A tryptophan, close to a methionine and a glutamate, marks the site on this MarR family transcriptional regulator from Chloroflexota. An arginine-rich helix runs nearby. The binder is a helical minibinder of 77 residues. All structures and binding effects here are computed predictions, and none has been measured.

Target sequence: MTITPARTQRKPDRAQRKSGIRGTTSFLFVQVARRHRKRAGELLGELGLHLGQEMILEALWTRGALSQSELAEHAGVRRATMTVALRPLEKAGLIERTCDPDDLRIMRVVATEKSLTLRPKVYAAWGKLNQEMISGLDPDERRTFERVLRKVRNSLRDHTT

Starting binder: GEEIREEVERKMEEYKQAPDPEQGYDQAIDEIQERLARLVKSGEITEKEREELEKIMQAKANPPESNVAEYMAIYLQ

Modelled complex:
Amino acid sequence: MTITPARTQRKPDRAQRKSGIRGTTSFLFVQVARRHRKRAGELLGELGLHLGQEMILEALWTRGALSQSELAEHAGVRRATMTVALRPLEKAGLIERTCDPDDLRIMRVVATEKSLTLRPKVYAAWGKLNQEMISGLDPDERRTFERVLRKVRNSLRDHTT
Amino acid sequence: GEEIREEVERKMEEYKQAPDPEQGYDQAIDEIQERLARLVKSGEITEKEREELEKIMQAKANPPESNVAEYMAIYLQ
């Protein structure tokens, strides 16, 4: 009885997967960012929020009433984009418009009392996300991780002319 | 002791005056961490004391608002 071993050549090489685009440190960063985004979305989703909405609310909680233009500047987006982003929050009763008490012609966006019940929960959700992210790192690794993340962010900082 | 805590608090306020506050923030954090690492190695503070000083550093942190804008721009568009 003669047995000839068959060579399997079509399966992806795990070393090749890591040595191409998928093997770069930059691609590993994409994988980390994707998992961070997914987990952040899950934790905020438990509060009925989509990613980004918590930062609109935080701006209002910390700075008080803001115009749509001021919110757009804070968020780095055009005013029209902010107008669209505010609609779901208004529909949910988390924000509302109010008149400026010193000038009734000025309309400002404010966080509602309903939204204030979310504030400590939003902070707790971000705290939990942070703890999950670093849980496998010892204190020296956490310090190194933060330091090198800042260096990489700075290396990717604004390349415009 | 209290001199080290005051130094940390002072540095975390001073970076806000830098010509480039984002770079100033990063430099302040790096300087504080290098100082704390040396103090632990010299025995002037314990690792537990370093961790408490790091909590003070984080409580005084006010990272540049450009980081917030980048986050929001990704998810609001």

At the start, the binder's helices 2 and 3 bring acidic side chains to the target's arginines, while helix 4 and the final loop lie against a more hydrophobic patch that includes the target's M55, I56 and W126. Each design makes replacements in the template, the best binder so far. Residues belong to the binder unless assigned to the target.

## Design 1

The replacements are Q23→R + D30→M + E65→M. Q23 has no lasting contact, while D30 and E65 form salt bridges with the target's R150 and R63, respectively. When the set is modeled, the complex is strongly destabilized, and no reliable placement emerges. Removing acids and adding a base probably suits this positive surface poorly.

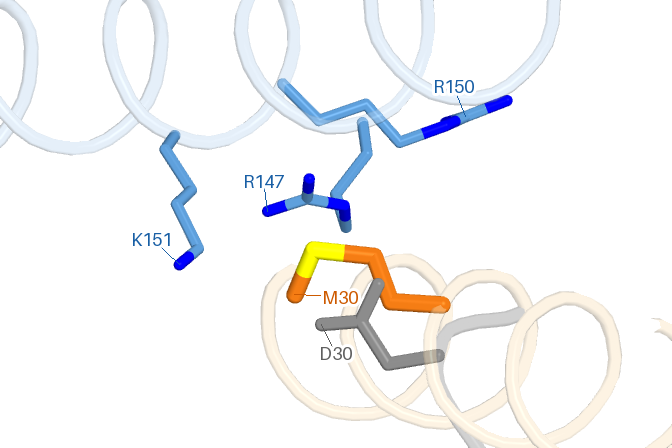
D30→M near the target's R147, R150 and K151, with the old side chain gray, the new one orange and target residues blue. These views use one predicted model apiece and draw its polar contacts as dashes; the description keeps to bonds found in a majority of the models.

## Design 2

In Q33→T + A73→M + L76→V, Q33 grazes the target's R143, A73 grazes its A75–V77 stretch, and L76 rests against its G52, I56 and A85. Computationally, this binder binds far less favorably than the template. Its position is uncertain, but valine may fall short of leucine's reach, or methionine may crowd position 73.

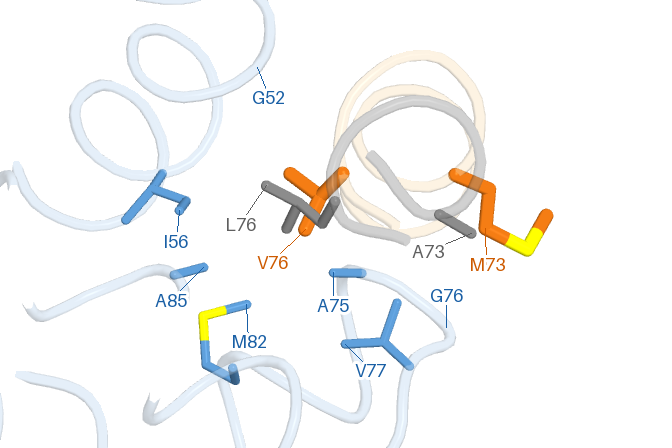
L76→V and A73→M among the target's G52, I56, A75, V77 and A85.

## Design 3

E47→K + M72→H + L76→F changes the acid paired with the target's R143, the methionine against its M55, I56 and A75, and the leucine beside its G52 and I56. Here predicted binding gets much worse, with no dependable arrangement. Charge reversal opposite an arginine could be responsible, as could rigid rings where flexible hydrophobic chains fit.

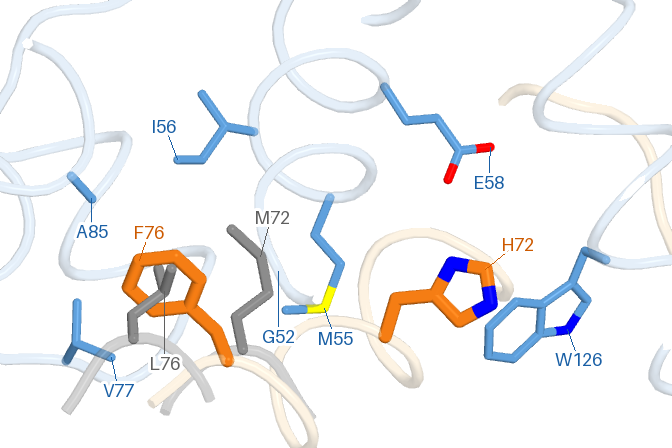
L76→F and M72→H beside the target's G52, M55, I56 and W126.

## Design 4

The set is Q23→K + N67→Y + A73→S. Q23 is free of the target, N67 brushes its R153, and A73 brushes its A75–V77 stretch. Under these replacements, the interface is predicted to become much stronger, and this design becomes the template.

Y67 now lies against the target's R153, S73 makes a backbone-to-backbone hydrogen bond with its A75, and K23 skims its R157. An aromatic face suits arginine's flat, charged group, and serine is small enough to let backbones approach. Both may help, though neither is tested alone. Elsewhere, E54 gains a salt bridge to the target's R142 and E65 a hydrogen bond to its H74. E22 loses its bridge to the target's R153, D26 its bridge to the target's R150, and V68 its contact with the target's M55.

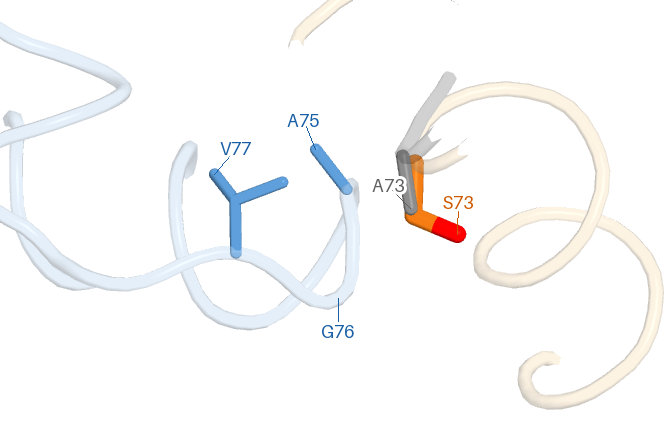
A73→S next to the target's A75, G76 and V77.

## Design 5

For D30→E + E54→D + Y67→S, the old contacts are D30's salt bridge to the target's R150, E54's bridges to its R142 and R143, and Y67's ring on its R153. The variant's predicted affinity is seemingly far below the template's, and its placement is unresolved. Charge is conserved, so altered acid lengths or the missing ring are likelier causes.

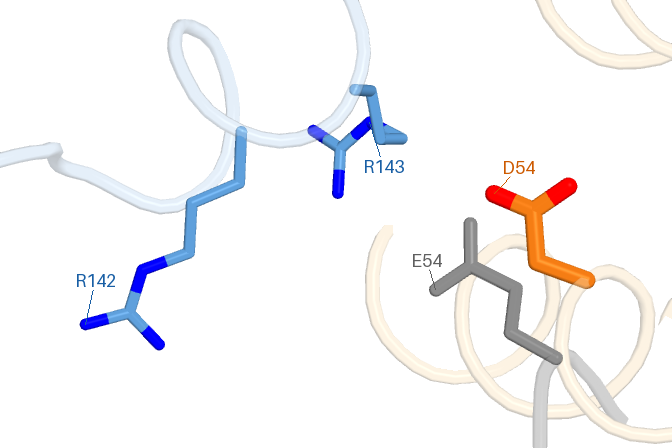
E54→D facing the target's R142 and R143.

## Design 6

R50→Y + E51→W + E54→D centers on helix 3. R50 leans on the target's R143 despite their like charges, E51 grazes its P139 and R143, and E54 bridges its R142 and R143. The computed annotation is affinity-reducing.

Y50 meets the target's P139, W51 meets its I134 and R142, and D54 keeps only the R142 bridge. Q33, Q58 and Y67 gain contacts, but E47 and D20 lose their bridges to the target's R143 and R157. The new hydrophobic contacts apparently fail to repay the lost charge pairs.

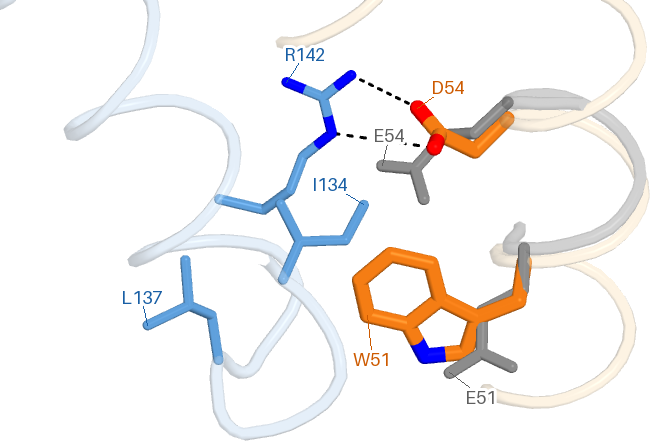
E51→W and E54→D near the target's I134, L137 and R142, with the old binder laid onto the new pose.

## Design 7

In E47→A + E51→I + E65→R, E47 pairs with the target's R143 and E51 lightly meets its P139 and R143. E65 bridges the target's R63 and hydrogen-bonds to its H74. When this set is modeled, the complex is destabilized.

A47 loses contact, I51 only skims the target's R143, and R65 sits close to the like charge of its R63. Lost salt bridges and added repulsion plausibly outweigh a new hydrogen bond from Y67 to the target's R153.

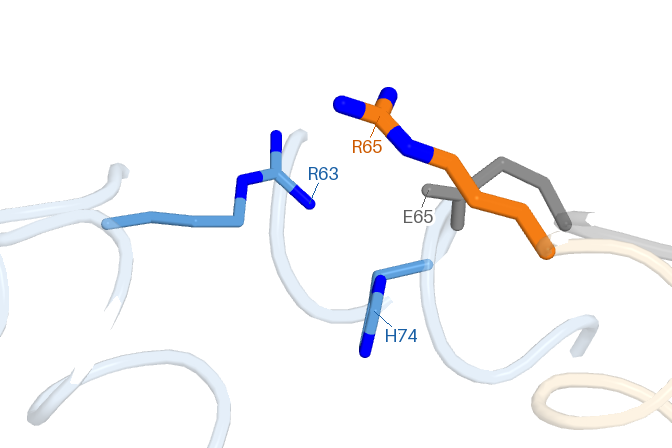
E65→R beside the target's R63 and H74.

## Design 8

E65→Y + Y71→V + Q77→L alters E65, partner of the target's R63 and H74, and the unengaged Q77. It also alters Y71, which hydrogen-bonds to the target's E54 and rests on its M55 and W126. Computationally, this binder binds far less favorably than the template.

Y65 reaches the target's H74, L77 its V77, and Y75 its G52 and M55. V71, however, keeps only the target's M55, and the binder's E54 loses the target's R142. Valine has neither tyrosine's hydroxyl nor its reach, which may be the main cost.

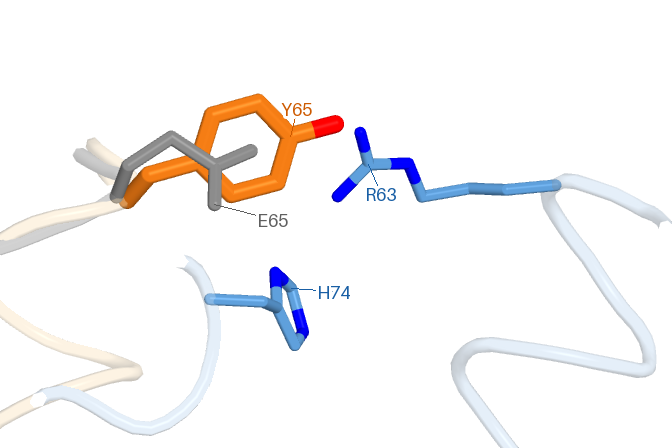
E65→Y beside the target's R63 and H74.

## Design 9

Next comes D26→S + E51→F + Q77→V. D26 lies against the target's R150, bridges its R153 and hydrogen-bonds to its N154, while E51 is peripheral and Q77 unengaged. For this set, predicted binding gets much worse, and no trustworthy complex forms. The loss of D26's charge between arginines is a likely contributor.

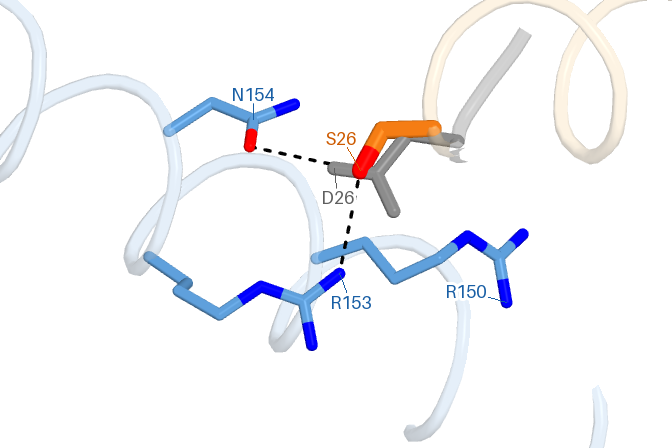
D26→S near the target's R150, R153 and N154.

## Design 10

D26→N + Y71→K + L76→I involves the aspartate bridging the target's R153, the tyrosine on its E54, M55 and W126, and the leucine on its G52 and I56. Under these replacements, the interface is expected to become much weaker, and its geometry is uncertain. Asparagine lacks the charge, lysine lacks the ring, and isoleucine branches closer to the backbone, so any could contribute.

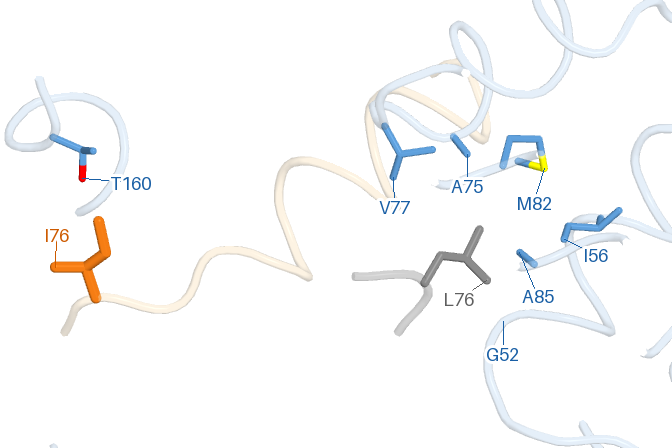
L76→I near the target's G52, I56 and A85, with the variant laid onto the earlier design's pose.

## Design 11

In Q58→E + E70→D, Q58 just reaches the target's E146 and E70 has no persistent partner. The variant's predicted affinity is seemingly higher than the template's, and both replacements are carried forward.

Neither new side chain holds a contact. K23 settles against the target's R157, and D26 loses its hydrogen bond to the target's N154. These changes do not explain the gain, though extra negative charge may suit the basic surface.

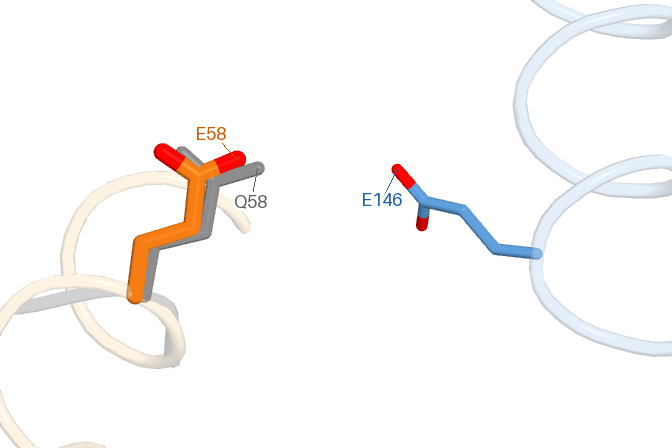
Q58→E near the target's E146.

## Design 12

Y75→H + L76→F changes neighbors: Y75 rests on the target's R37 and L51, and L76 on its G52 and I56. The computed annotation is strongly affinity-reducing, with no credible placement. Histidine offers less hydrophobic surface than tyrosine, and phenylalanine, also present in design 3, may be the wrong shape for leucine's place.

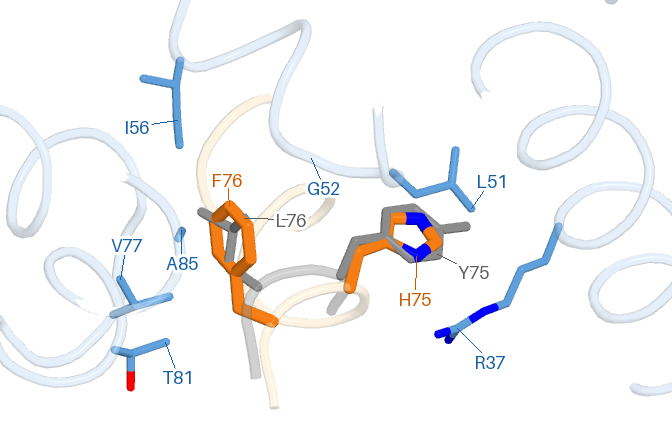
L76→F and Y75→H by the target's R37, L51, G52 and I56.

## Design 13

For I29→D + E54→W + V68→S, I29 lies along the target's R150, E54 bridges its R142 and R143, and V68 touches its H74. When the set is modeled, the complex is strongly destabilized and cannot be placed reliably. An acid at 29 might seem to suit arginine, but the set probably sacrifices both hydrophobic contact and E54's charge pairing.

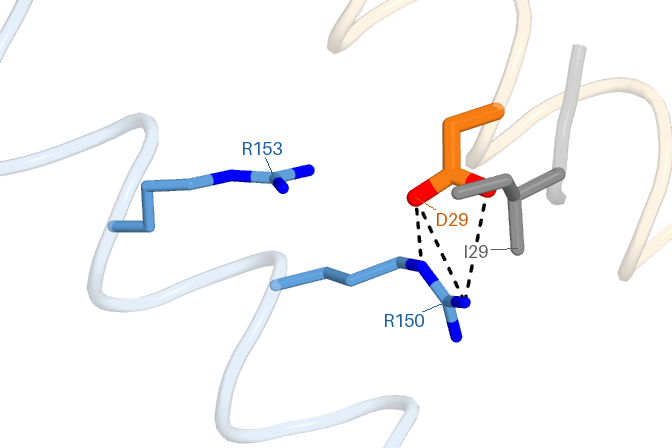
I29→D near the target's R150 and R153.

## Design 14

Y67→Q + Y75→Q replaces the tyrosine on the target's R153 and the one on its R37 and L51. Computationally, this binder binds far less favorably than the template, with no settled orientation. Glutamine can hydrogen-bond but lacks a broad aromatic face, suggesting that at least one of these rings matters.

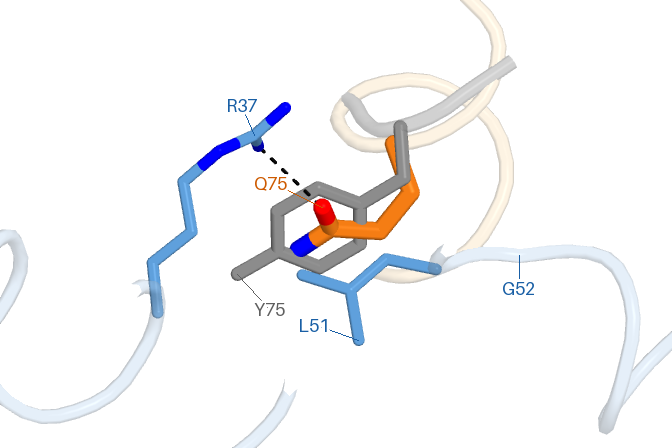
Y75→Q beside the target's R37, L51 and G52.

## Design 15

In R38→E + I74→L, R38 has no regular partner and I74 only brushes the target's R37. Here predicted binding stays about where it was, and the template is unchanged. Neither E38 nor L74 engages the target, which probably explains why even a charge reversal is tolerated.

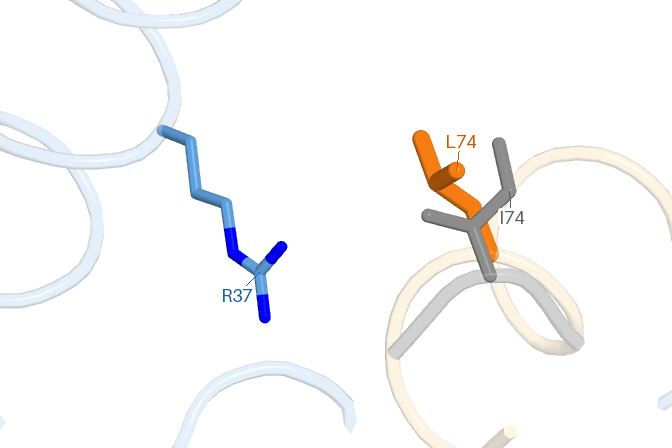
I74→L near the target's R37.

## Design 16

The set is I29→L + E65→K + I74→L. I29 lies along the target's R150, E65 now only hydrogen-bonds to its H74, and I74 brushes its R37. Under these replacements, the interface is predicted to become stronger, and this design becomes the template.

L29 keeps the contact with the target's R150, while K65 and L74 have no lasting partners. The contacts leave the gain unexplained, though leucine generally favors helices more than isoleucine does. I74→L was part of a neutral pair in design 15, hinting that the other replacements matter more.

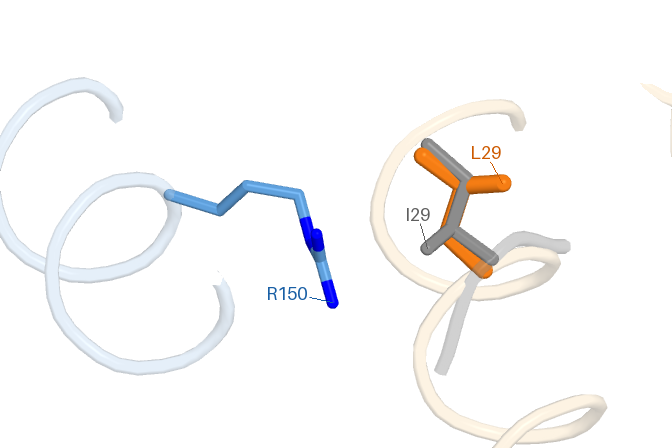
I29→L against the target's R150.

## Design 17

V68→I + L74→G changes V68, which touches the target's H74, and L74, which has no regular partner. The variant's predicted affinity is seemingly far below the template's, and its placement is unreliable. Glycine may loosen helix 4, or the larger isoleucine may crowd the target's H74.

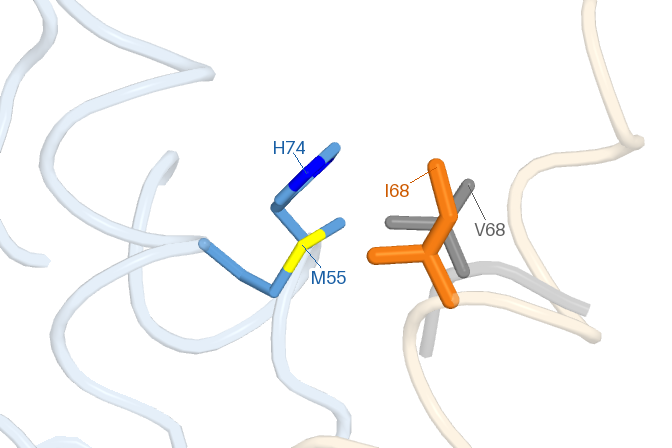
V68→I beside the target's M55 and H74.

## What the target wants

Design 16 is the best overall, with a confidently modeled interface and far better predicted binding than the start. It carries Q23→K + I29→L + Q58→E + E65→K + N67→Y + E70→D + A73→S + I74→L.

Final binder: GEEIREEVERKMEEYKQAPDPEKGYDQALDEIQERLARLVKSGEITEKEREELEKIMEAKANPPKSYVADYMSLYLQ

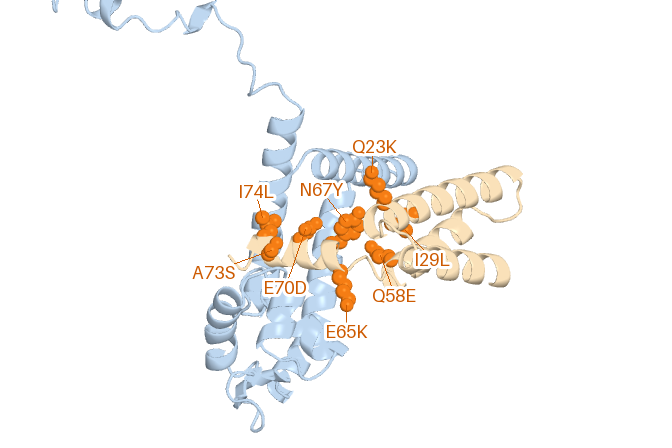
The whole final complex, with the target pale blue, the binder pale orange and side chains that differ from the start as orange spheres.

Because replacements always come in groups, individual preferences are inferences. Along the target's arginine-rich helix, the predictions favor acids: D20 and E22 for its R157, D26 for its R153, D30 for its R150, and E47 and E54 for its R143. Nonpolar surface complements them, with L29 on the target's R150 and Y67 on its R153. In the final complex, K23 also bridges the target's D158, and E58 hydrogen-bonds to its N130.

At the hydrophobic patch, the predictions favor keeping the original shapes: V68 on the target's H74, Y71 on its E54, M55 and W126, M72 on its M55 and I56, Y75 on its R37 and L51, and L76 on its G52 and I56. A small residue at 73 appears to suit the backbone hydrogen bond with the target's A75. Position 65 need not stay acidic.

The predictions argue against removing or shortening the acids that face the arginine-rich helix, giving up the tyrosine rings, reshaping L76, or putting glycine into helix 4.